Scientist: The target is a DNA-binding protein from Streptococcus, possibly just one domain of it.

Its sequence is: MNIKYISVENSIAEWADKKGILKRWDGLNQYTLSRWIKEMRENRTFSMYVINPTHKLVFINLEGFESFLRW

The starting binder is a nanobody: QVQLQESGGGLVQAGGSLRLSCAAAGRTSSLRFMGWFRQAPGKEREFVGTMFWGGGLTYYADSVKGRFIISRDNAKNTVYLQMNSLKPEDTAVYYCAATSSNSGYESSIQYWGQGTQVTVSS

The predicted pose of the binder on its target:
């Protein structure tokens, strides 16, 4: 998978929604991201990096996501 | 092990403002979400808004977005709900809610306040 990190302007938050993740990792598609979020949620090492403020919203810790990609 | 105490409810005219407070006491260091739900007579309790404690991110129901603002005072373990441009349909009992879960929706809430009545007259 050919994925590149792209910095977003005024990105001071540690957390991003799916849209923010897709903007930052060029070449990553929504299906792969959804699968990885599920894997992170089910893994004790990474579950703390995925939060659901509501049923409709998911936010992912940027450093946790980078760690997951290298895992 | 966490106790929540709401305050600030009352009667207000449509278009007015009201600020609710929720003070948390006890073993609060593990909390991840603190927020607000409300229940109007004859209706199911509904999500109003929440704050993710770790990063301070806030999320709101569409019906209150732009009118309600959640803020906090870290020194006092207190979250606030500033309610502006109030409408009669905002009339409800407002509940403070807190959880150490990674999810902030109703079924994941571990701690509830007693509720405070907000009544908006037309």
């Amino acid at each position: 998978m050919n994925i590149k990190y792209i910095s977003v302007e005024n990105s001071i938050a540690e957390w991003a929604d799916k849209k923010g993740i897709l903007k930052r990792w060029d070449g990553l598609n929504q299906y792969t991201l959804s699968r990885w979020i599920k894997e992170m949620r089910e893994n004790r090492t990474f579950s703390m990096y995925v939060i659901n403020p509501t049923h409709k919203l998911v936010f992912i810790n940027l450093e946790g996501f980078e760690s997951f990609l290298r895992w | 092990q966490v106790q929540l105490q709401e305050s600030g409810g009352g009667l207000v005219q449509a278009g007015g403002s009201l600020r609710l407070s929720c003070a948390a006491a006890g073993r609060t260091s593990s909390l991840r979400f603190m927020g607000w739900f409300r229940q109007a007579p004859g209706k199911e309790r509904e999500f109003v808004g929440t704050m993710f404690w770790g990063g301070g991110l806030t999320y709101y129901a569409d019906s209150v977005k732009g009118r309600f603002i959640i803020s906090r005072d870290n020194a006092k373990n207190t979250v606030y709900l500033q309610m502006n441009s109030l409408k009669p349909e905002d009339t409800a009992v407002y509940y403070c809610a807190a959880t150490s879960s990674n999810s902030g929706y109703e079924s994941s809430i571990q701690y509830w306040g007693q509720g405070t009545q907000v009544t908006v007259s037309s």

Where does the nanobody sit?

Colleague: Mostly on target loops, at E14, W15, V50 through H55, L57 and F59, with S47 and M48 contributed by helix. Numbering runs sequentially along each chain, with no antibody scheme. Every structure and outcome here is predicted, and nothing comes from a binding measurement. Each design is made from the best one so far, the reference, and compared with it.

Scientist: What does F52R do? This phenylalanine in the binder's CDR2 loop rests against target W15 and I51.

Colleague: It gives a poorer predicted binder. The nanobody can no longer be placed reliably, probably because a flexible, charged arginine is a poor substitute for a ring against those hydrophobic side chains.

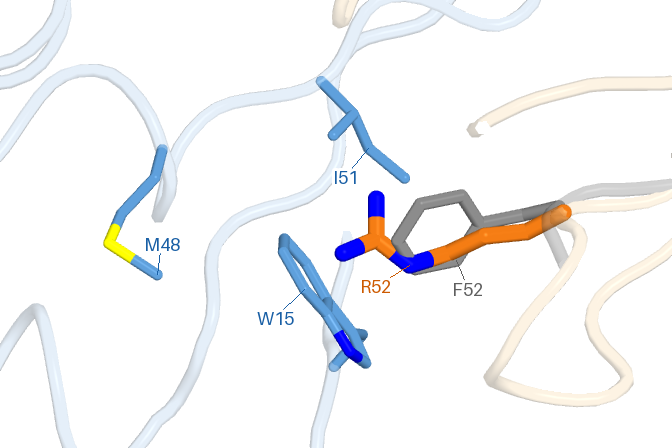
F52R laid onto the reference pose near target W15, M48 and I51, with the old side chain gray, the new one orange and target residues blue. The close-ups each come from a single predicted structure, whose polar contacts are dashed; only those that persist from model to model count as bonds in the text.

Scientist: Binder L57, also in CDR2, only grazes target W15. What about L57P?

Colleague: That design is a poorer predicted binder, with no dependable pose. Proline restricts the backbone and removes an amide hydrogen, so it may distort CDR2 even from a position with little contact.

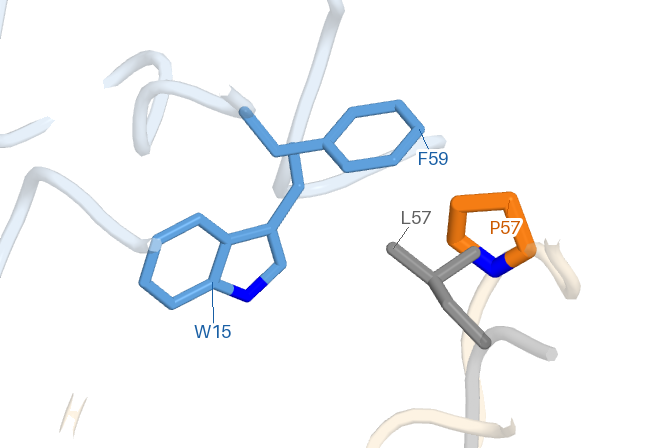
L57P in the binder, with target W15 and F59.

Scientist: In CDR3, binder Y105 lies against target T54 and H55. How does Y105V fare?

Colleague: Predicted binding is about the same, so the reference stays. Valine touches the same residues, which suggests that this contact needs neither the ring nor its hydroxyl.

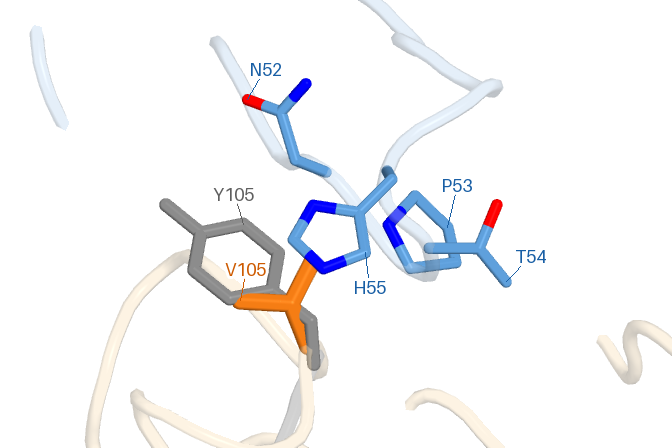
Y105V beside target N52, P53, T54 and H55.

Scientist: And N102S? Binder N102, in CDR3, hydrogen-bonds to the backbone of target S47, touches target I51 and pairs backbone to backbone with target N52.

Colleague: Serine makes it a poorer predicted binder, and its placement becomes uncertain. The shorter side chain may be unable to reach target S47 as the asparagine amide does.

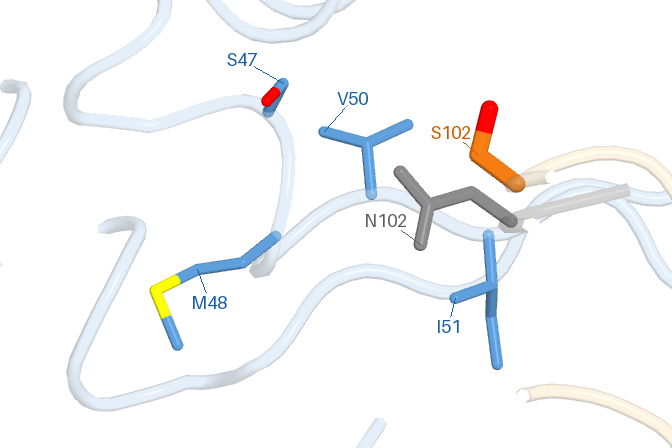
N102S with target S47, M48, V50 and I51.

Scientist: Binder Y59, in CDR2, sits against the target's P53, L57 and F59. What happens with Y59F?

Colleague: It is a far better predicted binder and becomes the reference. The ring meets the same residues, so the contacts alone don't explain the gain. Plausibly, tyrosine's hydroxyl gives up water on this nonpolar patch without finding a hydrogen-bond partner, a cost that phenylalanine avoids.

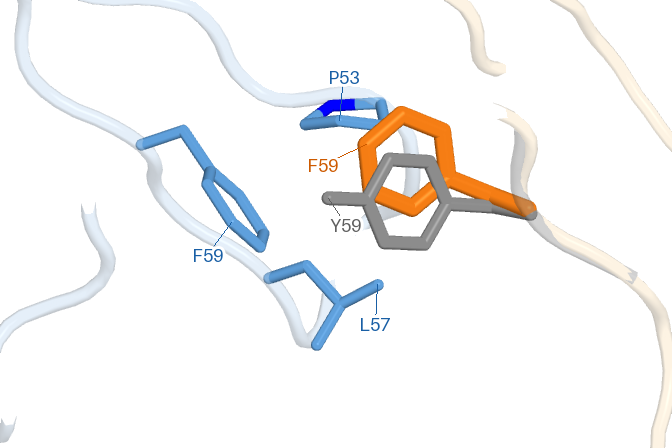
Y59F, with the old binder laid onto the new pose, beside target P53, L57 and F59.

Scientist: With that carried forward, what about S103D? Binder S103, in CDR3, just brushes target N52.

Colleague: It is an equally good predicted binder, more or less, and isn't kept. The pose shifts, but aspartate still only skims target N52, so its charge probably has little to interact with.

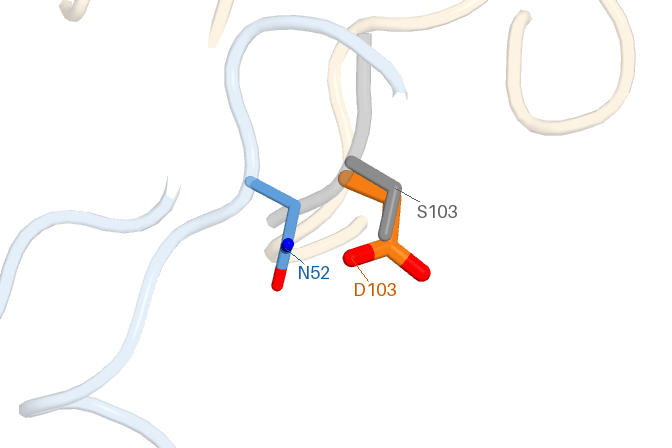
S103D next to target N52.

Scientist: Binder F59 now covers the target's P53, L57 and F59. What does F59L do?

Colleague: The result is a far poorer predicted binder. Leucine keeps target P53 and F59 but loses target L57, and the pose moves. Binder Y105 gains a backbone hydrogen bond with target P53, which doesn't make up the difference. Being hydrophobic seems insufficient here, and spanning the patch probably takes a broad, flat ring.

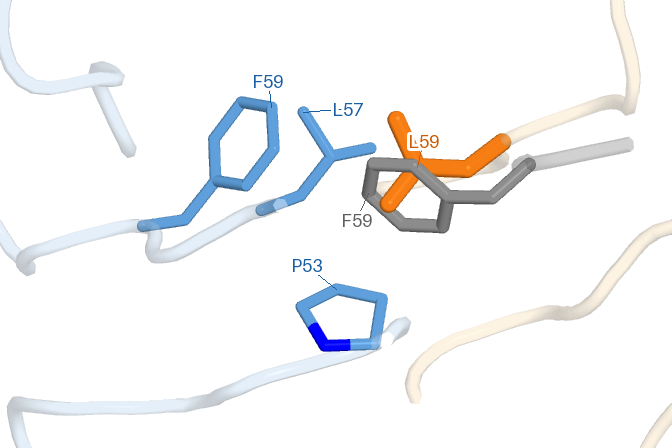
F59L in the binder, with target P53, L57 and F59.

Scientist: In this reference, binder L57 leans on target W15. How does L57M compare?

Colleague: This one is a better predicted binder, so the reference now carries both Y59F and L57M. Methionine keeps target W15 and also reaches target F59. Its longer, unbranched side chain likely bridges the two aromatic residues without constraining the backbone as proline would.

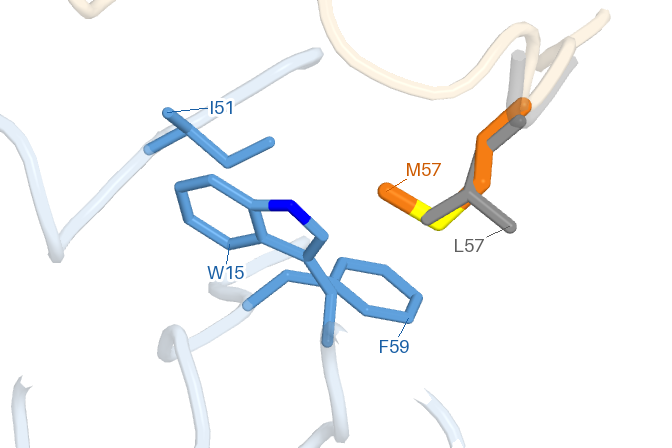
L57M in the binder, with target W15, I51 and F59.

Scientist: Binder G55, in CDR2, has no consistent contact with the target. What comes of G55A?

Colleague: Predicted binding hardly changes, and glycine stays. Alanine makes a glancing contact with target W15, apparently too light to matter.

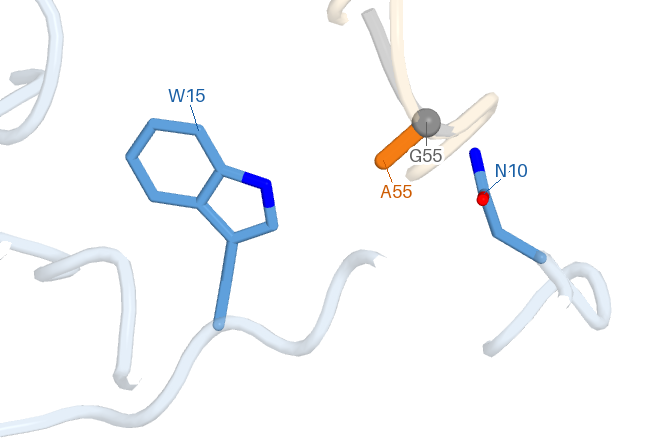
G55A, with the old binder laid onto the new pose, near target N10 and W15.

Scientist: What about S103D on this newer reference, where binder S103 still grazes target N52?

Colleague: Again it is a comparable predicted binder and isn't adopted. Aspartate keeps the faint contact, and binder N102 picks up a contact with target I51 that the reference lacks. Position 103 seems too peripheral for this replacement to count.

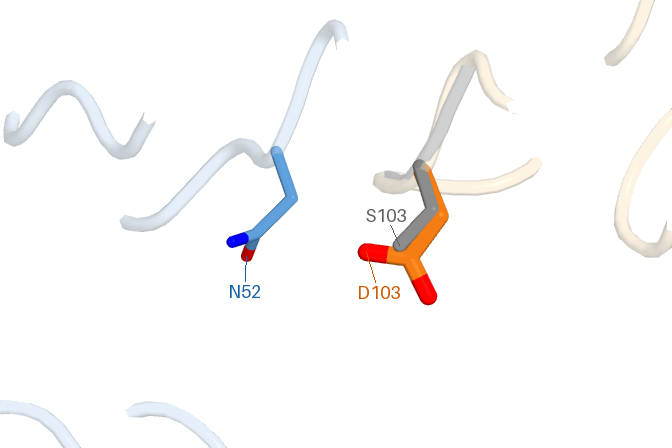
S103D shown with target N52.

Scientist: In CDR1, binder R32 hydrogen-bonds to the backbone of target M48. What does R32Y give?

Colleague: A much poorer predicted binder. Tyrosine settles against target I51, but the hydrogen bond is gone. Arginine's long side chain ends in donors that suit a backbone carbonyl, and the new packing apparently cannot replace that link.

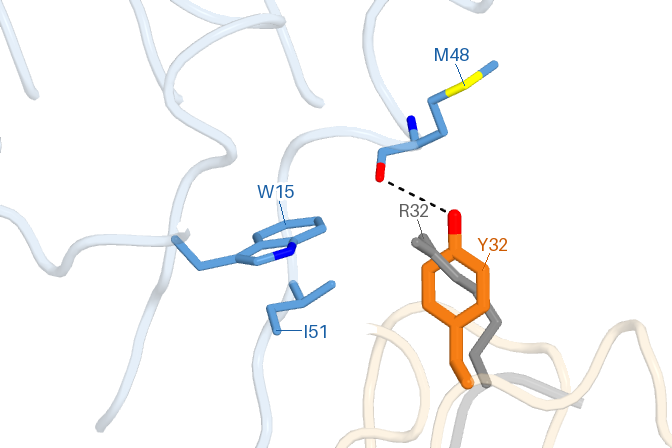
R32Y with target W15, M48 and I51.

Scientist: Its neighbour, binder F33, rests on target I51 and P53. How about F33D?

Colleague: That replacement makes a far poorer predicted binder, for which no trustworthy pose emerges. Aspartate removes the ring and puts a charge against nonpolar side chains, likely costing both packing and hydration.

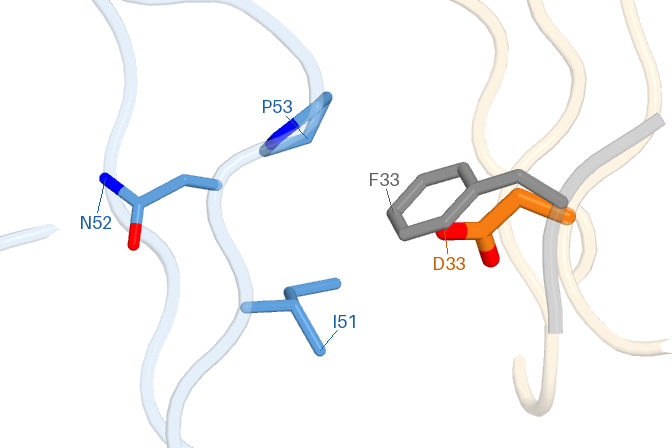
F33D laid onto the reference pose, with target I51, N52 and P53.

Scientist: Binder S100, in CDR3, makes no lasting target contact. What is the effect of S100R?

Colleague: It is neither a better nor a poorer predicted binder, so serine remains. Arginine finds no steady partner either, although binder N102 regains its contact with target I51. The position probably lies too far from the target to contribute.

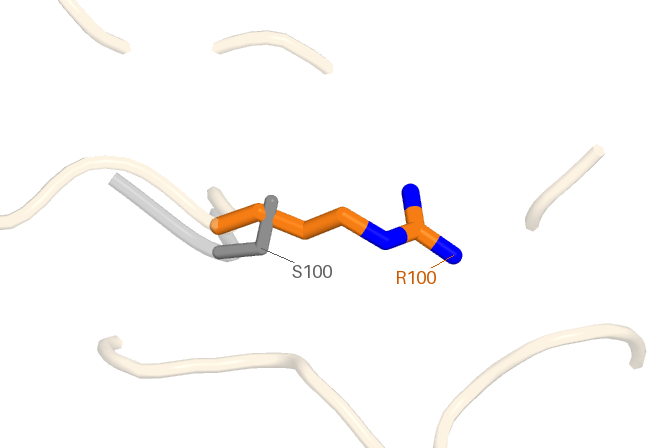
S100R, with no target residue close enough to be drawn.

Scientist: In the reference, binder N102 bonds to the backbones of target S47 and N52. What happens with N102D?

Colleague: The design is a poorer predicted binder. The backbone pairing with target N52 survives, but the bond to target S47 is lost. Aspartate has nearly the shape of asparagine but lacks its amide hydrogens, which suggests that this side chain needs to donate a hydrogen bond.

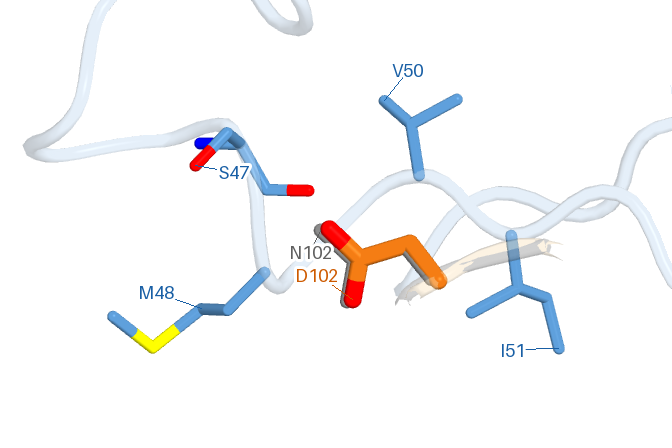
N102D beside target S47, M48, V50 and I51.

Scientist: And N102G, starting from those same bonds to target S47 and N52?

Colleague: With glycine it is a far poorer predicted binder, and its position on the target is unresolved. Removing the side chain removes the donor and may also loosen CDR3. Together with serine and aspartate, this points to a need for both asparagine's reach and its amide.

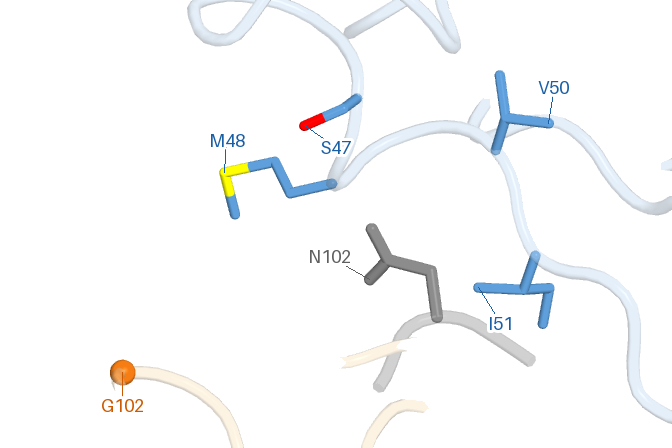
N102G laid onto the reference pose, with target S47, M48, V50 and I51.

Scientist: Binder G104, in CDR3, also pairs its backbone with that of target N52. How does G104D do?

Colleague: It comes out a much poorer predicted binder, with no reliable placement. Glycine allows a close approach and unusual backbone angles, and aspartate may interfere with either while adding a charge.

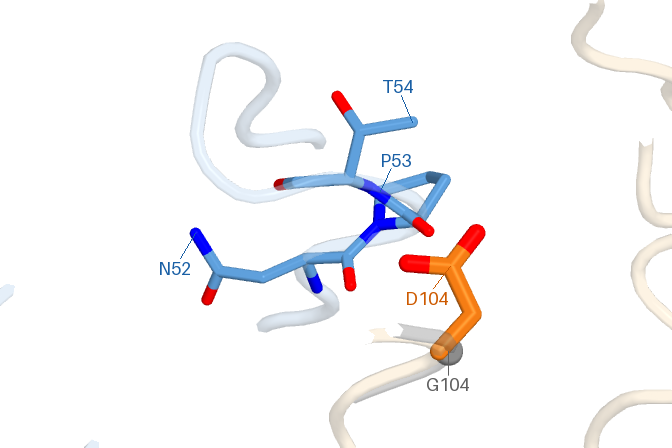
G104D laid onto the reference pose, with target N52, P53 and T54.

Scientist: What about F59Y, now that binder M57 is present? Binder F59 still contacts the target's P53, L57 and F59.

Colleague: Restoring tyrosine yields a poorer predicted binder. Its contacts match those of phenylalanine, so the likely cause is again the hydroxyl on a nonpolar patch. The preference holds with either leucine or methionine at binder position 57.

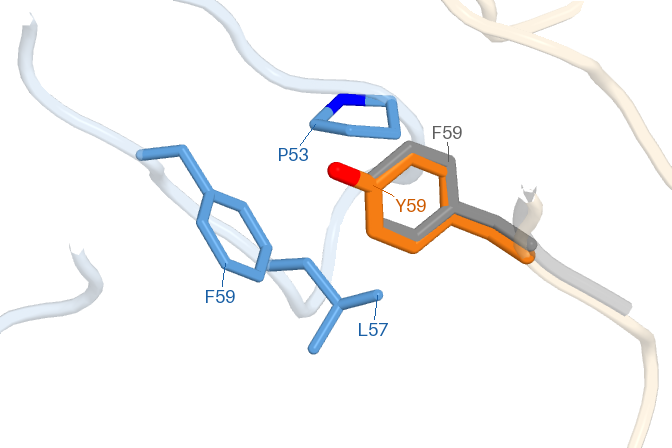
F59Y in the binder, with target P53, L57 and F59.

Scientist: And G104H, at the binder glycine whose backbone bonds to target N52?

Colleague: That is a far poorer predicted binder. Yet histidine keeps the bond and touches target P53, while binder N102 gains contact with target I51 and binder Y105 with target N52. These contacts don't explain the loss. Since aspartate also fares badly, a side chain here may strain or crowd the loop.

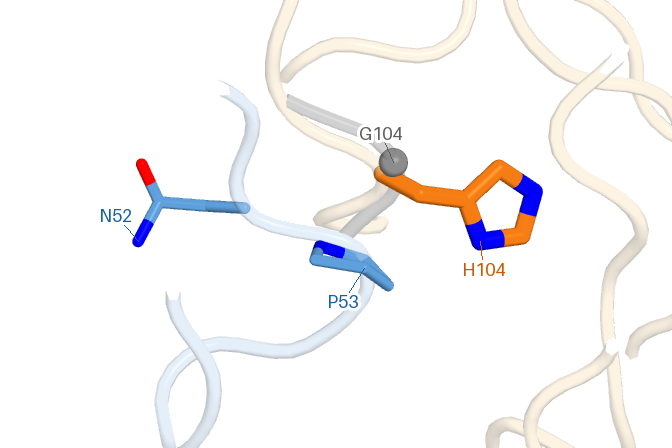
G104H beside target N52 and P53.

Scientist: Which design is best overall?

Colleague: The one carrying L57M and Y59F. It is a far better predicted binder than the starting nanobody, though confidence in its modelled interface is only moderate.

Its sequence is: QVQLQESGGGLVQAGGSLRLSCAAAGRTSSLRFMGWFRQAPGKEREFVGTMFWGGGMTFYADSVKGRFIISRDNAKNTVYLQMNSLKPEDTAVYYCAATSSNSGYESSIQYWGQGTQVTVSS

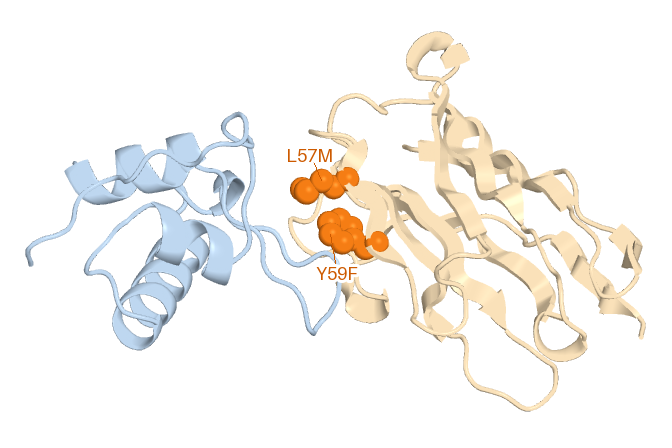
The whole final complex, with the target pale blue, the binder pale orange and the side chains from L57M and Y59F as orange spheres.

Scientist: So what does this target want from a binder?

Colleague: The predictions favor nonpolar side chains shaped to cover its hydrophobic loop surface. In CDR2, that means phenylalanine at binder position 59 over target P53, L57 and F59, and methionine at binder position 57 reaching target W15 and F59. They also favor keeping the rings of binder F33 and F52 around target I51, although each is compared only with a charged replacement. The binder's framework residue F47 touches target T54, but its importance is untested.

The favored polar links go to the target's backbone. Binder R32 supplies a long hydrogen-bond donor for target M48, binder N102 supplies an amide for target S47, and the backbones of binder N102 and G104 pair with target N52. Binder positions 55, 100, 103 and 105 accept the replacements tried, without predicted gain.

On the binder, the predictions argue against charge at 33 or 52, proline at 57, a hydroxyl or a smaller side chain at 59, losing the hydrogen bonds from 32 or 102, and added bulk at 104, even when that bulk brings extra contacts.